# Antibody mutations at a loop aspartate of ribonuclease VapC41

A loop aspartate is the most distinctive residue of this site on ribonuclease VapC41 from Planctomycetia. The starting antibody Fv surrounds its carboxylate with arginine, tyrosine and asparagine side chains. All structures and outcomes here are computed predictions, and real binding may differ.

Target sequence: MHLPYVNLWLALIFDTHFHHSSAKEWFDNVAAGTCNFCRMTQQGFFRLVTNPSVLNDETLTLREAWDTWDRMLSDPRIGFVGEPENIESQWRNFTERDSFSNKVWSDAYLAALAKAADMELVTFDRSFAQYEGLNCNILS

Starting Fv: VH: DVQLQESGPGLVKPSQSLSLTCTVTGYSITSGGVLNWIRQFPGNELEWMGYIHSNGSTDYNPSLKSRISITRDTSKNQFFLQLNPVTTEDTATYYCARNPIGGRGFRYWGQGTLVTVSA VL: DIKMTQSPSLMSASPGEKVTMTCSASSSPLFLYWYQQKPRSSPKPWIYLASNLASGVPARFSGSGSGTSYSLTISSMEAEDAATYYCQQRSFFSYTFGAGTKLEIK

Modelled complex:
Amino acid sequence: MHLPYVNLWLALIFDTHFHHSSAKEWFDNVAAGTCNFCRMTQQGFFRLVTNPSVLNDETLTLREAWDTWDRMLSDPRIGFVGEPENIESQWRNFTERDSFSNKVWSDAYLAALAKAADMELVTFDRSFAQYEGLNCNILS
Amino acid sequence: DVQLQESGPGLVKPSQSLSLTCTVTGYSITSGGVLNWIRQFPGNELEWMGYIHSNGSTDYNPSLKSRISITRDTSKNQFFLQLNPVTTEDTATYYCARNPIGGRGFRYWGQGTLVTVSA
Amino acid sequence: DIKMTQSPSLMSASPGEKVTMTCSASSSPLFLYWYQQKPRSSPKPWIYLASNLASGVPARFSGSGSGTSYSLTISSMEAEDAATYYCQQRSFFSYTFGAGTKLEIK
């Protein structure tokens, strides 16, 4: 069971993305029903594909973003996972430390979701290596 | 103005190598996007052959993977197709095409060059 | 790999007629595009994301469809619309084209 970060979803969808080949090679080997969005990654995807700073004049409208979502979910490998009941304890475990950061919260939340749901987090972001006990696959 | 132009020999013998050049003007081939080779057979069927990404990575149509190589020369702003060996079934008009931003398809096309494979 | 089937392969229309051509996919593609090609010319982007007109495409053109079934419509045929139209899909693994619909003016 896999939980891709938003950057992997974008790399997979858009062939012009720097990491497209890596994302595609990984996804080619994914079994049916094993590659999941969660609500956070769905929201992140929608925000980025409708952002003109990301896509410029190729930016999707809100309707186009929903159409793209529906087409993605028609692939039998792609599914959706809800929030596990025990996520807060795992999220606390990843963030209860003496350091200053206002940017760790969403990444740590996703790591906690993957850990609590017993899923592999898949990303290009090496910062996910900091989460001890997380089953994480960092692609390059 | 982004322009792509194919060049190379129009006649190639079976079992030899097909080599084509796409010269890109008005845009740097390292500045983002994907540069494609697409061919059109005499019956008008179109086939995507492969691409080279602005970062240098490549991807190929599985039907061609054993015979195709796509490379580039960033100092000349050119990218290349090599197909080896060829048969008469490789007779086609060859296009280079650019996809500058994902999700929009093949936006810029060259004029095409006919390559005939015959003895 | 997704197979694209266009229908009809050849059609003709008088000026002012409504024209509809279809494109079906063996499974749902991620993105669906249409191209116009005239003789001795390269294909031109025409419709992207199934329903959006490329720059410079006249408003009489429209695209529609979802899942495995798509269509291109010309609300009122003009002589300049005579061309071959190709649909093209992109999936996670492949880029494939339909065989084309040749549209002629009567």
């Amino acid at each position: 069971m896999h939980l891709p970060y938003v950057n992997l979803w974008l790399a997979l969808i858009f062939d012009t993305h720097f990491h497209h080949s890596s994302a595609k090679e990984w996804f080619d080997n994914v079994a049916a029903g094993t590659c999941n969005f969660c609500r956070m990654t769905q929201q992140g995807f929608f925000r980025l594909v409708t952002n003109p700073s990301v896509l410029n004049d190729e930016t999707l409208t809100l309707r186009e973003a929903w159409d793209t979502w529906d087409r993605m979910l028609s692939d039998p490998r792609i599914g959706f996972v809800g929030e596990p009941e025990n996520i807060e304890s795992q999220w606390r475990n990843f963030t209860e430390r003496d350091s200053f950061s206002n940017k760790v919260w969403s990444d740590a939340y996703l790591a906690a979701l993957a850990k609590a749901a017993d899923m592999e987090l898949v990303t290009f972001d090496r910062s996910f290596a900091q989460y001890e006990g997380l089953n994480c696959n960092i692609l390059s | 103005d982004v322009q792509l132009q194919e060049s190379g020999p129009g006649l190639v013998k079976p079992s030899q190598s097909l080599s084509l050049t796409c010269t890109v003007t008005g845009y740097s081939i390292t500045s983002g996007g994907v540069l494609n080779w697409i061919r059109q057979f005499p019956g008008n069927e179109l086939e995507w052959m492969g691409y080279i990404h602005s970062n240098g990575s490549t991807d190929y149509n599985p039907s061609l993977k054993s015979r195709i190589s796509i490379t580039r020369d960033t100092s000349k702003n050119q990218f290349f197709l090599q197909l080896n060996p060829v048969t008469t079934e490789d007779t086609a008009t060859y296009y280079c095409a650019r996809n500058p931003i994902g999700g929009r398809g093949f936006r810029y096309w060259g004029q095409g060059t006919l390559v005939t494979v015959s003895a | 790999d997704i197979k694209m089937t266009q229908s009809p392969s050849l059609m003709s229309a008088s000026p002012g007629e409504k024209v509809t051509m279809t494109c079906s996919a063996s499974s749902s593609p991620l993105f669906l595009y249409w191209y116009q090609q005239k003789p001795r010319s390269s294909p031109k982007p025409w419709i992207y994301l199934a329903s959006n007109l490329a720059s410079g495409v006249p408003a009489r053109f429209s695209g529609s469809g979802s899942g495995t079934s798509y269509s291109l419509t010309i609300s009122s045929m003009e002589a300049e619309d005579a061309a071959t139209y190709y649909c093209q899909q992109r999936s996670f693994f492949s880029y494939t084209f339909g065989a084309g619909t040749k549209l002629e003016i009567k």

Numbering is sequential along each chain. Binder residues are marked heavy or light, and all others belong to the target. Each design is made from and compared with the incumbent, the best so far.

## Heavy P100T, light L30R and light N52K

Heavy P100T, light L30R and light N52K together are predicted to destabilize the complex severely. Light L30 had rested against target I13 and M72, light N52 had hydrogen-bonded to E64, and heavy P100 had grazed T16. Charge may suit the nonpolar I13 patch poorly, but no reliable pose emerges to show this.

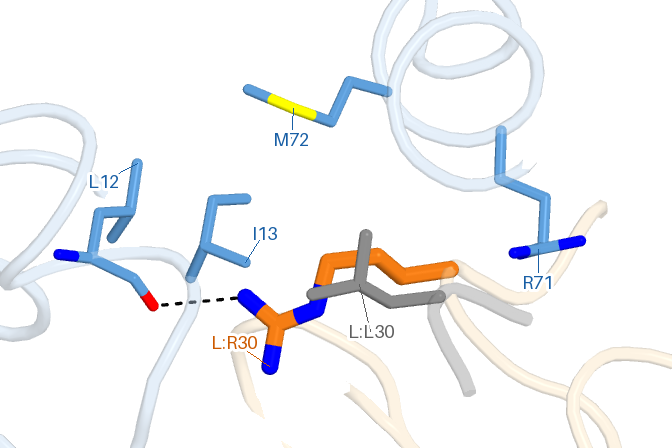
Light L30R beside target I13, R71 and M72, with the old side chain gray, the new one orange and target residues blue. The close-ups each come from a single predicted structure, whose polar contacts are dashed; the text goes by what most predictions agree on, which may be fewer bonds.

## Heavy H53L, light R90N and light F92V

With heavy H53L, light R90N and light F92V, predicted binding is far weaker. The new arrangement is uncertain, but leucine cannot reproduce the hydrogen bonds from heavy H53 to the target's T16 and H17 backbone. Light R90 also gives up the charge that paired with D15, and light F92 the ring that lay against L12 and F27.

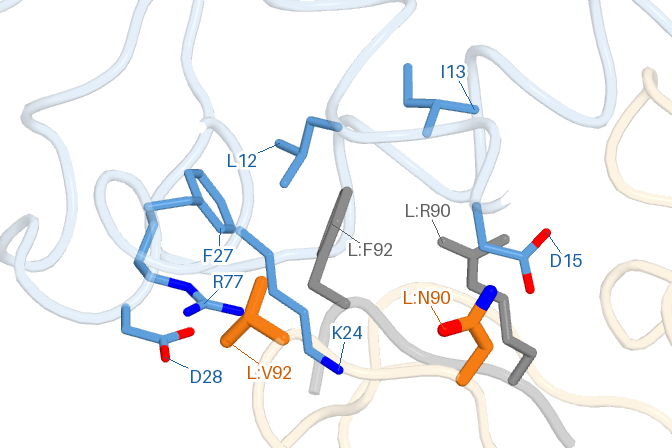
Light F92V and R90N near target L12, I13, D15 and F27.

## Light L30A

Light L30A is predicted to impair binding. No dependable pose results, but alanine is probably too short to cover target I13 and M72 as leucine does.

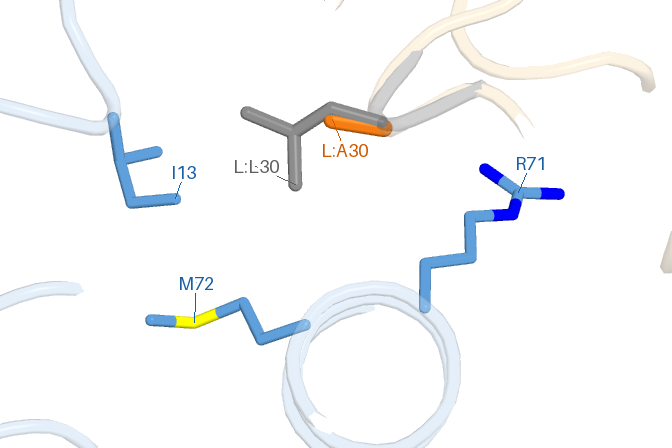
Light L30A near target I13, R71 and M72.

## Heavy I101D

Heavy I101D leaves predicted binding essentially unchanged. Aspartate lies against target E58, as isoleucine did, while bringing like charge near D57 and E58. A new contact between heavy Y51 and target H20 may offset the repulsion. The starting design remains the incumbent.

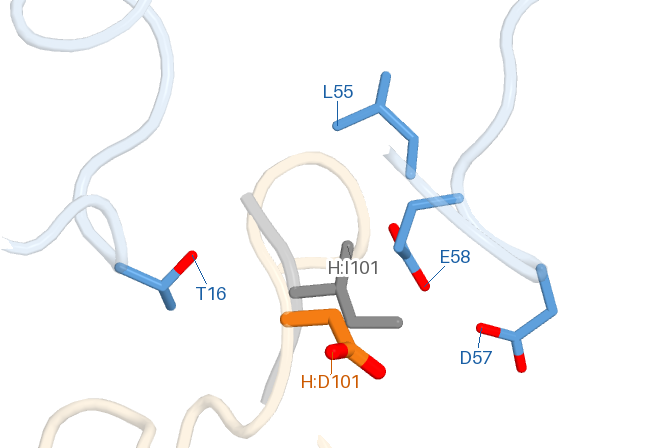
Heavy I101D beside target D57 and E58.

## Heavy Y51R, heavy R107Y and light F31Y

Combining heavy Y51R, heavy R107Y and light F31Y is predicted to destabilize the complex. Heavy R107 had formed a salt bridge with target E58, light F31 had leaned on I13, and heavy Y51 had skirted H20 and S21. With the pose unresolved, the cause remains open.

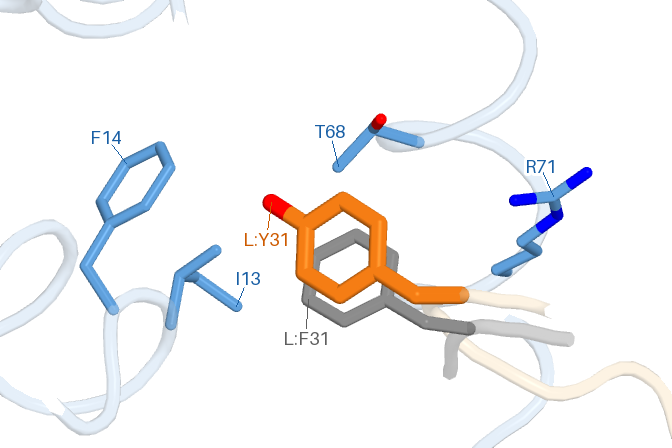
Light F31Y near target I13, F14 and T68.

## Light F92Y and light F93S

Light F92Y with light F93S is predicted to improve binding, and both are carried forward. The tyrosine keeps a ring against target L12 and F27, though contact with D75 and I78 lapses. The serine retains only K24 from a patch that included F27, D28 and R77. A small polar residue may suit this largely charged edge, and heavy R107 also gains a salt bridge to D57.

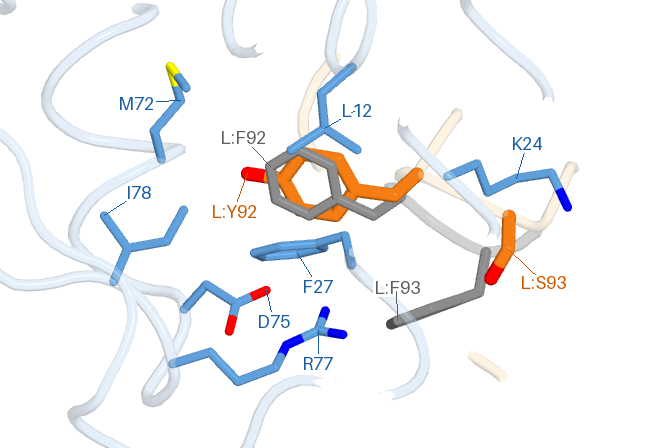
Light F92Y and F93S near target L12, K24, F27 and R77.

## Heavy G103L

Heavy G103L is predicted to stabilize the complex and joins the incumbent. Glycine scarcely reached target F14 and E58, whereas leucine settles against I13, F14 and L60. Burying this hydrophobic surface plausibly outweighs the lost hydrogen bond between heavy S57 and target S21.

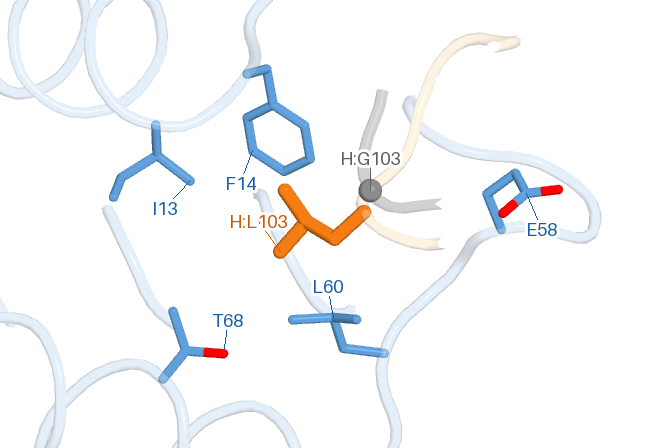
Heavy G103L with target I13, F14 and L60.

## Heavy N99I, light Y92D and light Y95R

For heavy N99I, light Y92D and light Y95R, predicted binding is much weaker. Heavy I99 loses the hydrogen bond to target D15. Light D92 leaves L12 and, despite pairing with R77, sits near the like charges of D28 and D75. Light R95 exchanges a hydrogen bond to D15 for a salt bridge, but approaches positive K24. These costs cannot be separated.

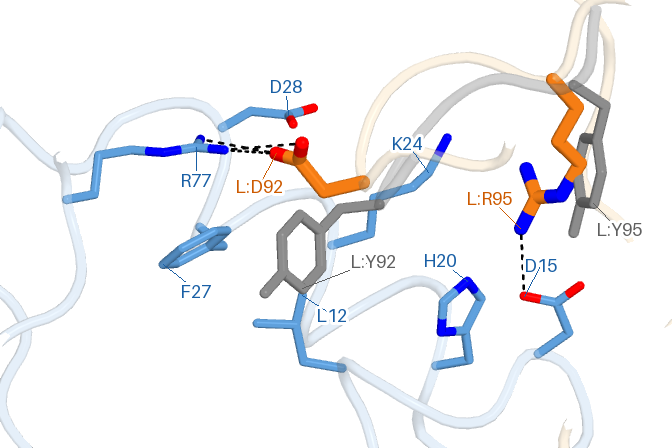
Light Y92D and Y95R among target L12, D15, K24, D28 and R77.

## Light S93F

The reversion light S93F is predicted to impair binding. Phenylalanine adds contact with target D28 to serine's contact with K24. Both neighbours are charged, so the ring may find little hydrophobic reward, and serine is retained.

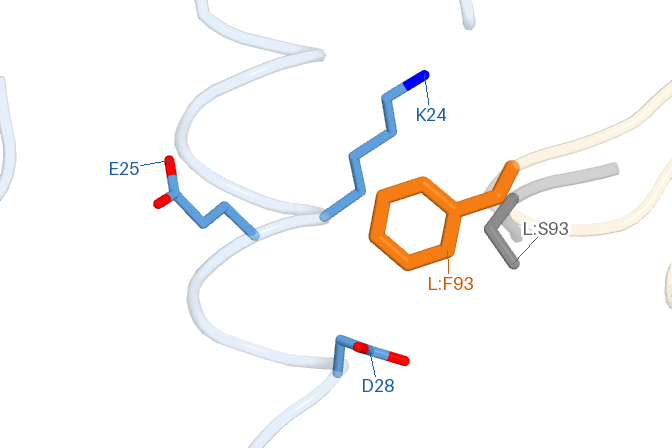
Light S93F beside target K24 and D28.

## Light F31H

Under light F31H, predicted binding is weaker. Phenylalanine lies against target I13 and T68, which histidine only brushes. The smaller, more polar ring apparently covers this surface less well.

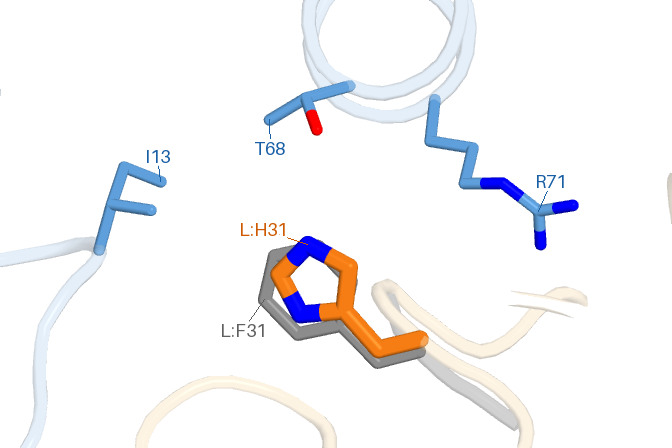
Light F31H near target I13 and T68.

## Heavy Y51N, heavy D59E and light F31R

Heavy Y51N, heavy D59E and light F31R are predicted to destabilize the complex greatly. Heavy E59 preserves the salt bridge to target K24, while heavy N51 loses an already marginal contact. Light R31 hydrogen-bonds to the I13 backbone instead of covering the residue, and heavy L103 also leaves I13. Lost hydrophobic burial is one possible cause.

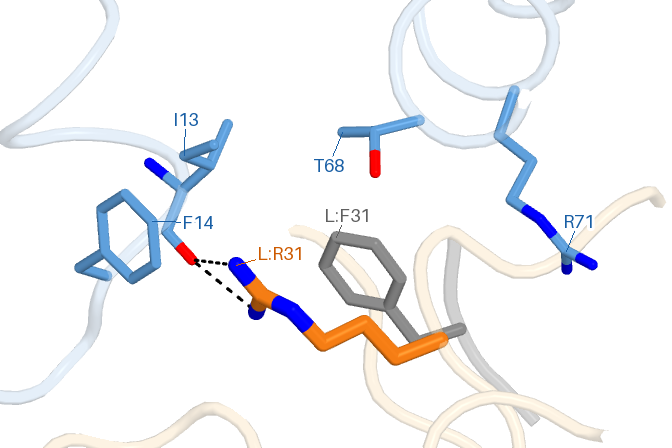
Light F31R near target I13, F14 and T68.

## Heavy H53N

Heavy H53N makes little difference to predicted binding, and histidine stays. Asparagine keeps the hydrogen bond to the target's H17 backbone, but drops the bond to T16 and the packing on both residues. A smaller polar side chain seems sufficient here.

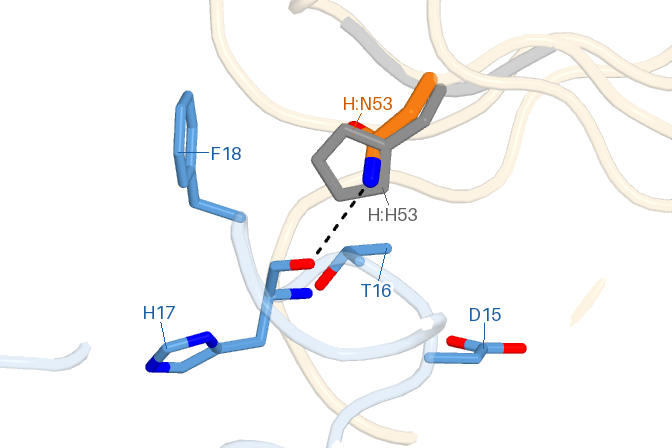
Heavy H53N beside target T16 and H17.

## Heavy G33S, heavy R107M and light Y92I

Together, heavy G33S, heavy R107M and light Y92I are predicted to impair binding. Heavy S33 remains at the fringe of target T16, but heavy M107 forfeits the E58 salt bridge, and light I92 touches F27 without reaching L12. Either loss could matter.

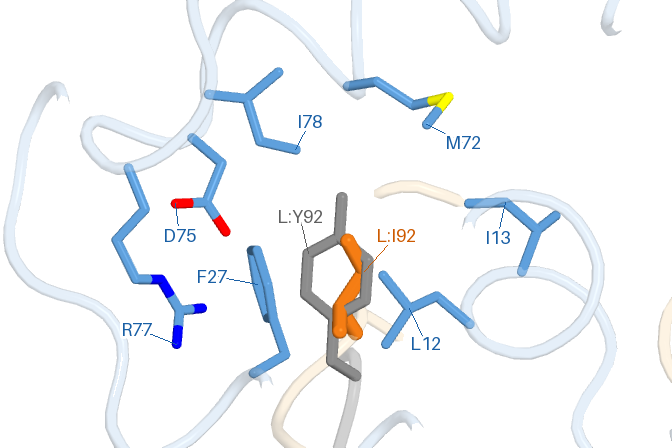
Light Y92I near target L12 and F27.

## Light N52R, light S91Y and light Y95R

With light N52R, S91Y and Y95R, predicted binding is stronger, and this design becomes the incumbent. Light R52, replacing an asparagine by now barely in contact, pairs with target E64 and hydrogen-bonds to the D57 and T59 backbone. Light Y91 reaches D75, where serine made no lasting contact. Light R95 forms a salt bridge with D15 in place of tyrosine's hydrogen bond, although heavy N99 lets go of D15. Each mutation offers an acidic residue a complementary partner.

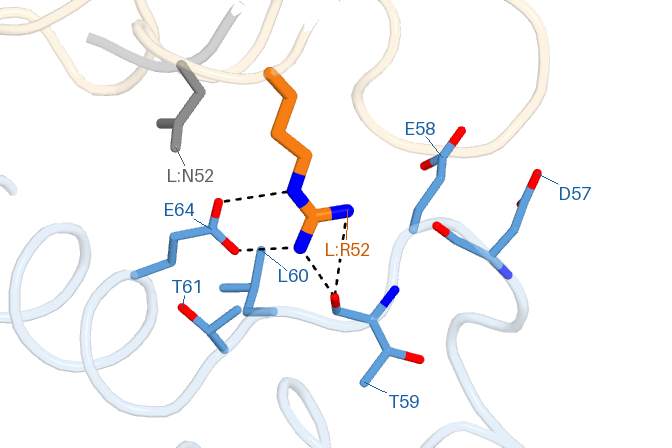
Light N52R with target D57, T59 and E64.

## Heavy G33Y, heavy H53L and light Y92D

The combination of heavy G33Y, heavy H53L and light Y92D is predicted to destabilize the complex. The pose shifts, with heavy Y33 hydrogen-bonding to target D57 and light D92 pairing with K24. These gains apparently fail to repay the loss of heavy H53's backbone bonds, heavy N55's hold on F18, and light Y92's contacts with L12, F27 and D75.

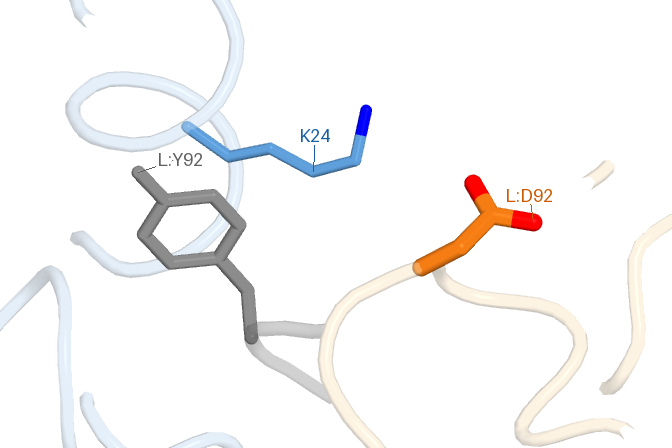
Light Y92D near target K24, with the old binder laid onto the new pose.

## Light R52N

Reverting with light R52N leaves predicted binding about the same. Asparagine merely rests against target E64, without the salt bridge or backbone bonds. The earlier gain therefore probably owes more to light Y91, light R95 or both, though the incumbent keeps light R52.

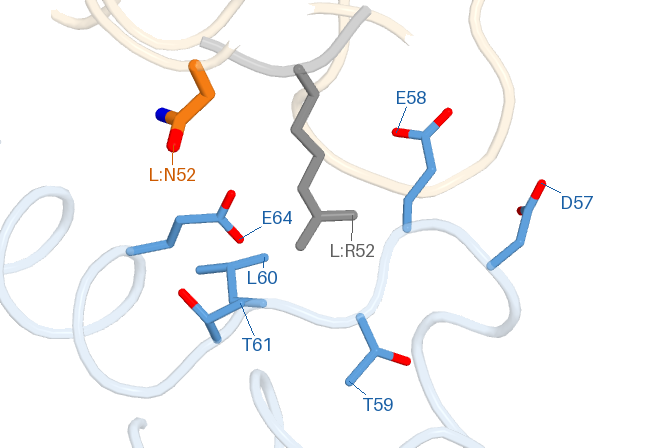
Light R52N near target D57, T59 and E64.

## Heavy S57A, heavy G102Y and light S51H

Heavy S57A, heavy G102Y and light S51H are predicted to improve binding, and all are kept. Heavy Y102 trades glycine's backbone bond to target T16 for packing against L55 and E58. Light H51 hydrogen-bonds to E64, which serine hardly reached, while heavy A57 remains marginal at S21. The larger side chains offer plausible explanations, but neither is tested alone.

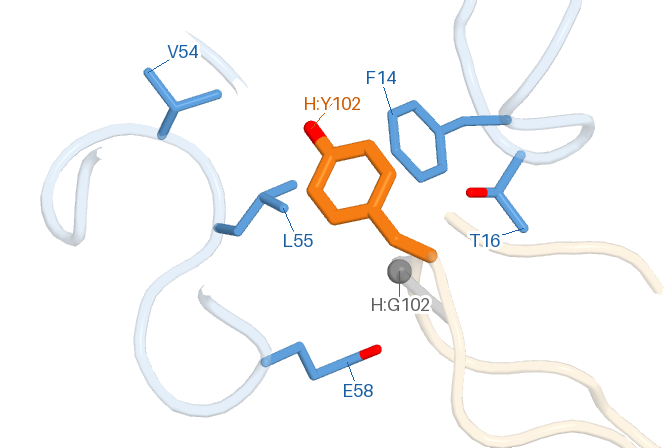
Heavy G102Y beside target T16, L55 and E58.

## The resulting Fv and what the site favors

This last design is the best overall, with a confidently modelled interface and far stronger predicted binding than the start. It carries heavy S57A, G102Y and G103L, and light S51H, N52R, S91Y, F92Y, F93S and Y95R.

Final sequence: VH: DVQLQESGPGLVKPSQSLSLTCTVTGYSITSGGVLNWIRQFPGNELEWMGYIHSNGATDYNPSLKSRISITRDTSKNQFFLQLNPVTTEDTATYYCARNPIYLRGFRYWGQGTLVTVSA VL: DIKMTQSPSLMSASPGEKVTMTCSASSSPLFLYWYQQKPRSSPKPWIYLAHRLASGVPARFSGSGSGTSYSLTISSMEAEDAATYYCQQRYYSSRTFGAGTKLEIK

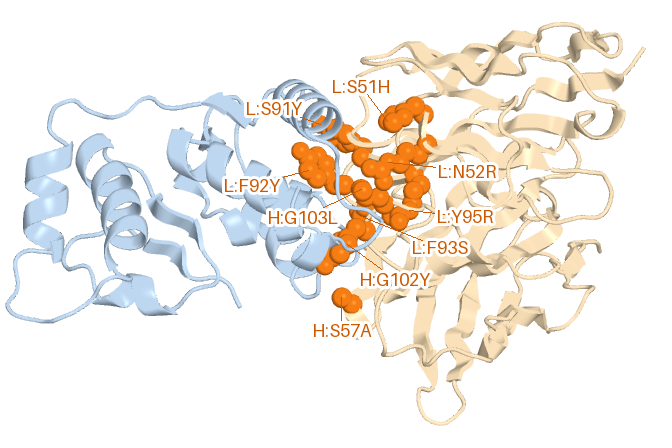
The final complex, with the target pale blue, the binder pale orange and side chains that differ from the start as orange spheres.

The predictions favor hydrophobic cover around a polar centre. Single mutations support leucine at light 30 and phenylalanine at light 31 over target I13, leucine at heavy 103 against F14 and L60, and serine at light 93 beside K24. Heavy 53 accepts histidine or asparagine as a partner for the H17 backbone.

Evidence from combined mutations is less direct. It favors arginines at light 90 and 95 around target D15, an aromatic ring at light 92 against L12 and F27, and tyrosine at heavy 102 over L55. Hydrogen-bond donors at light 91 and 51 suit D75 and E64, while the salt bridge from light 52 appears dispensable.

The predictions argue against shortening light 30, making light 31 more polar or restoring phenylalanine at light 93. More tentatively, they disfavor leucine at heavy 53 and removing the ring at light 92.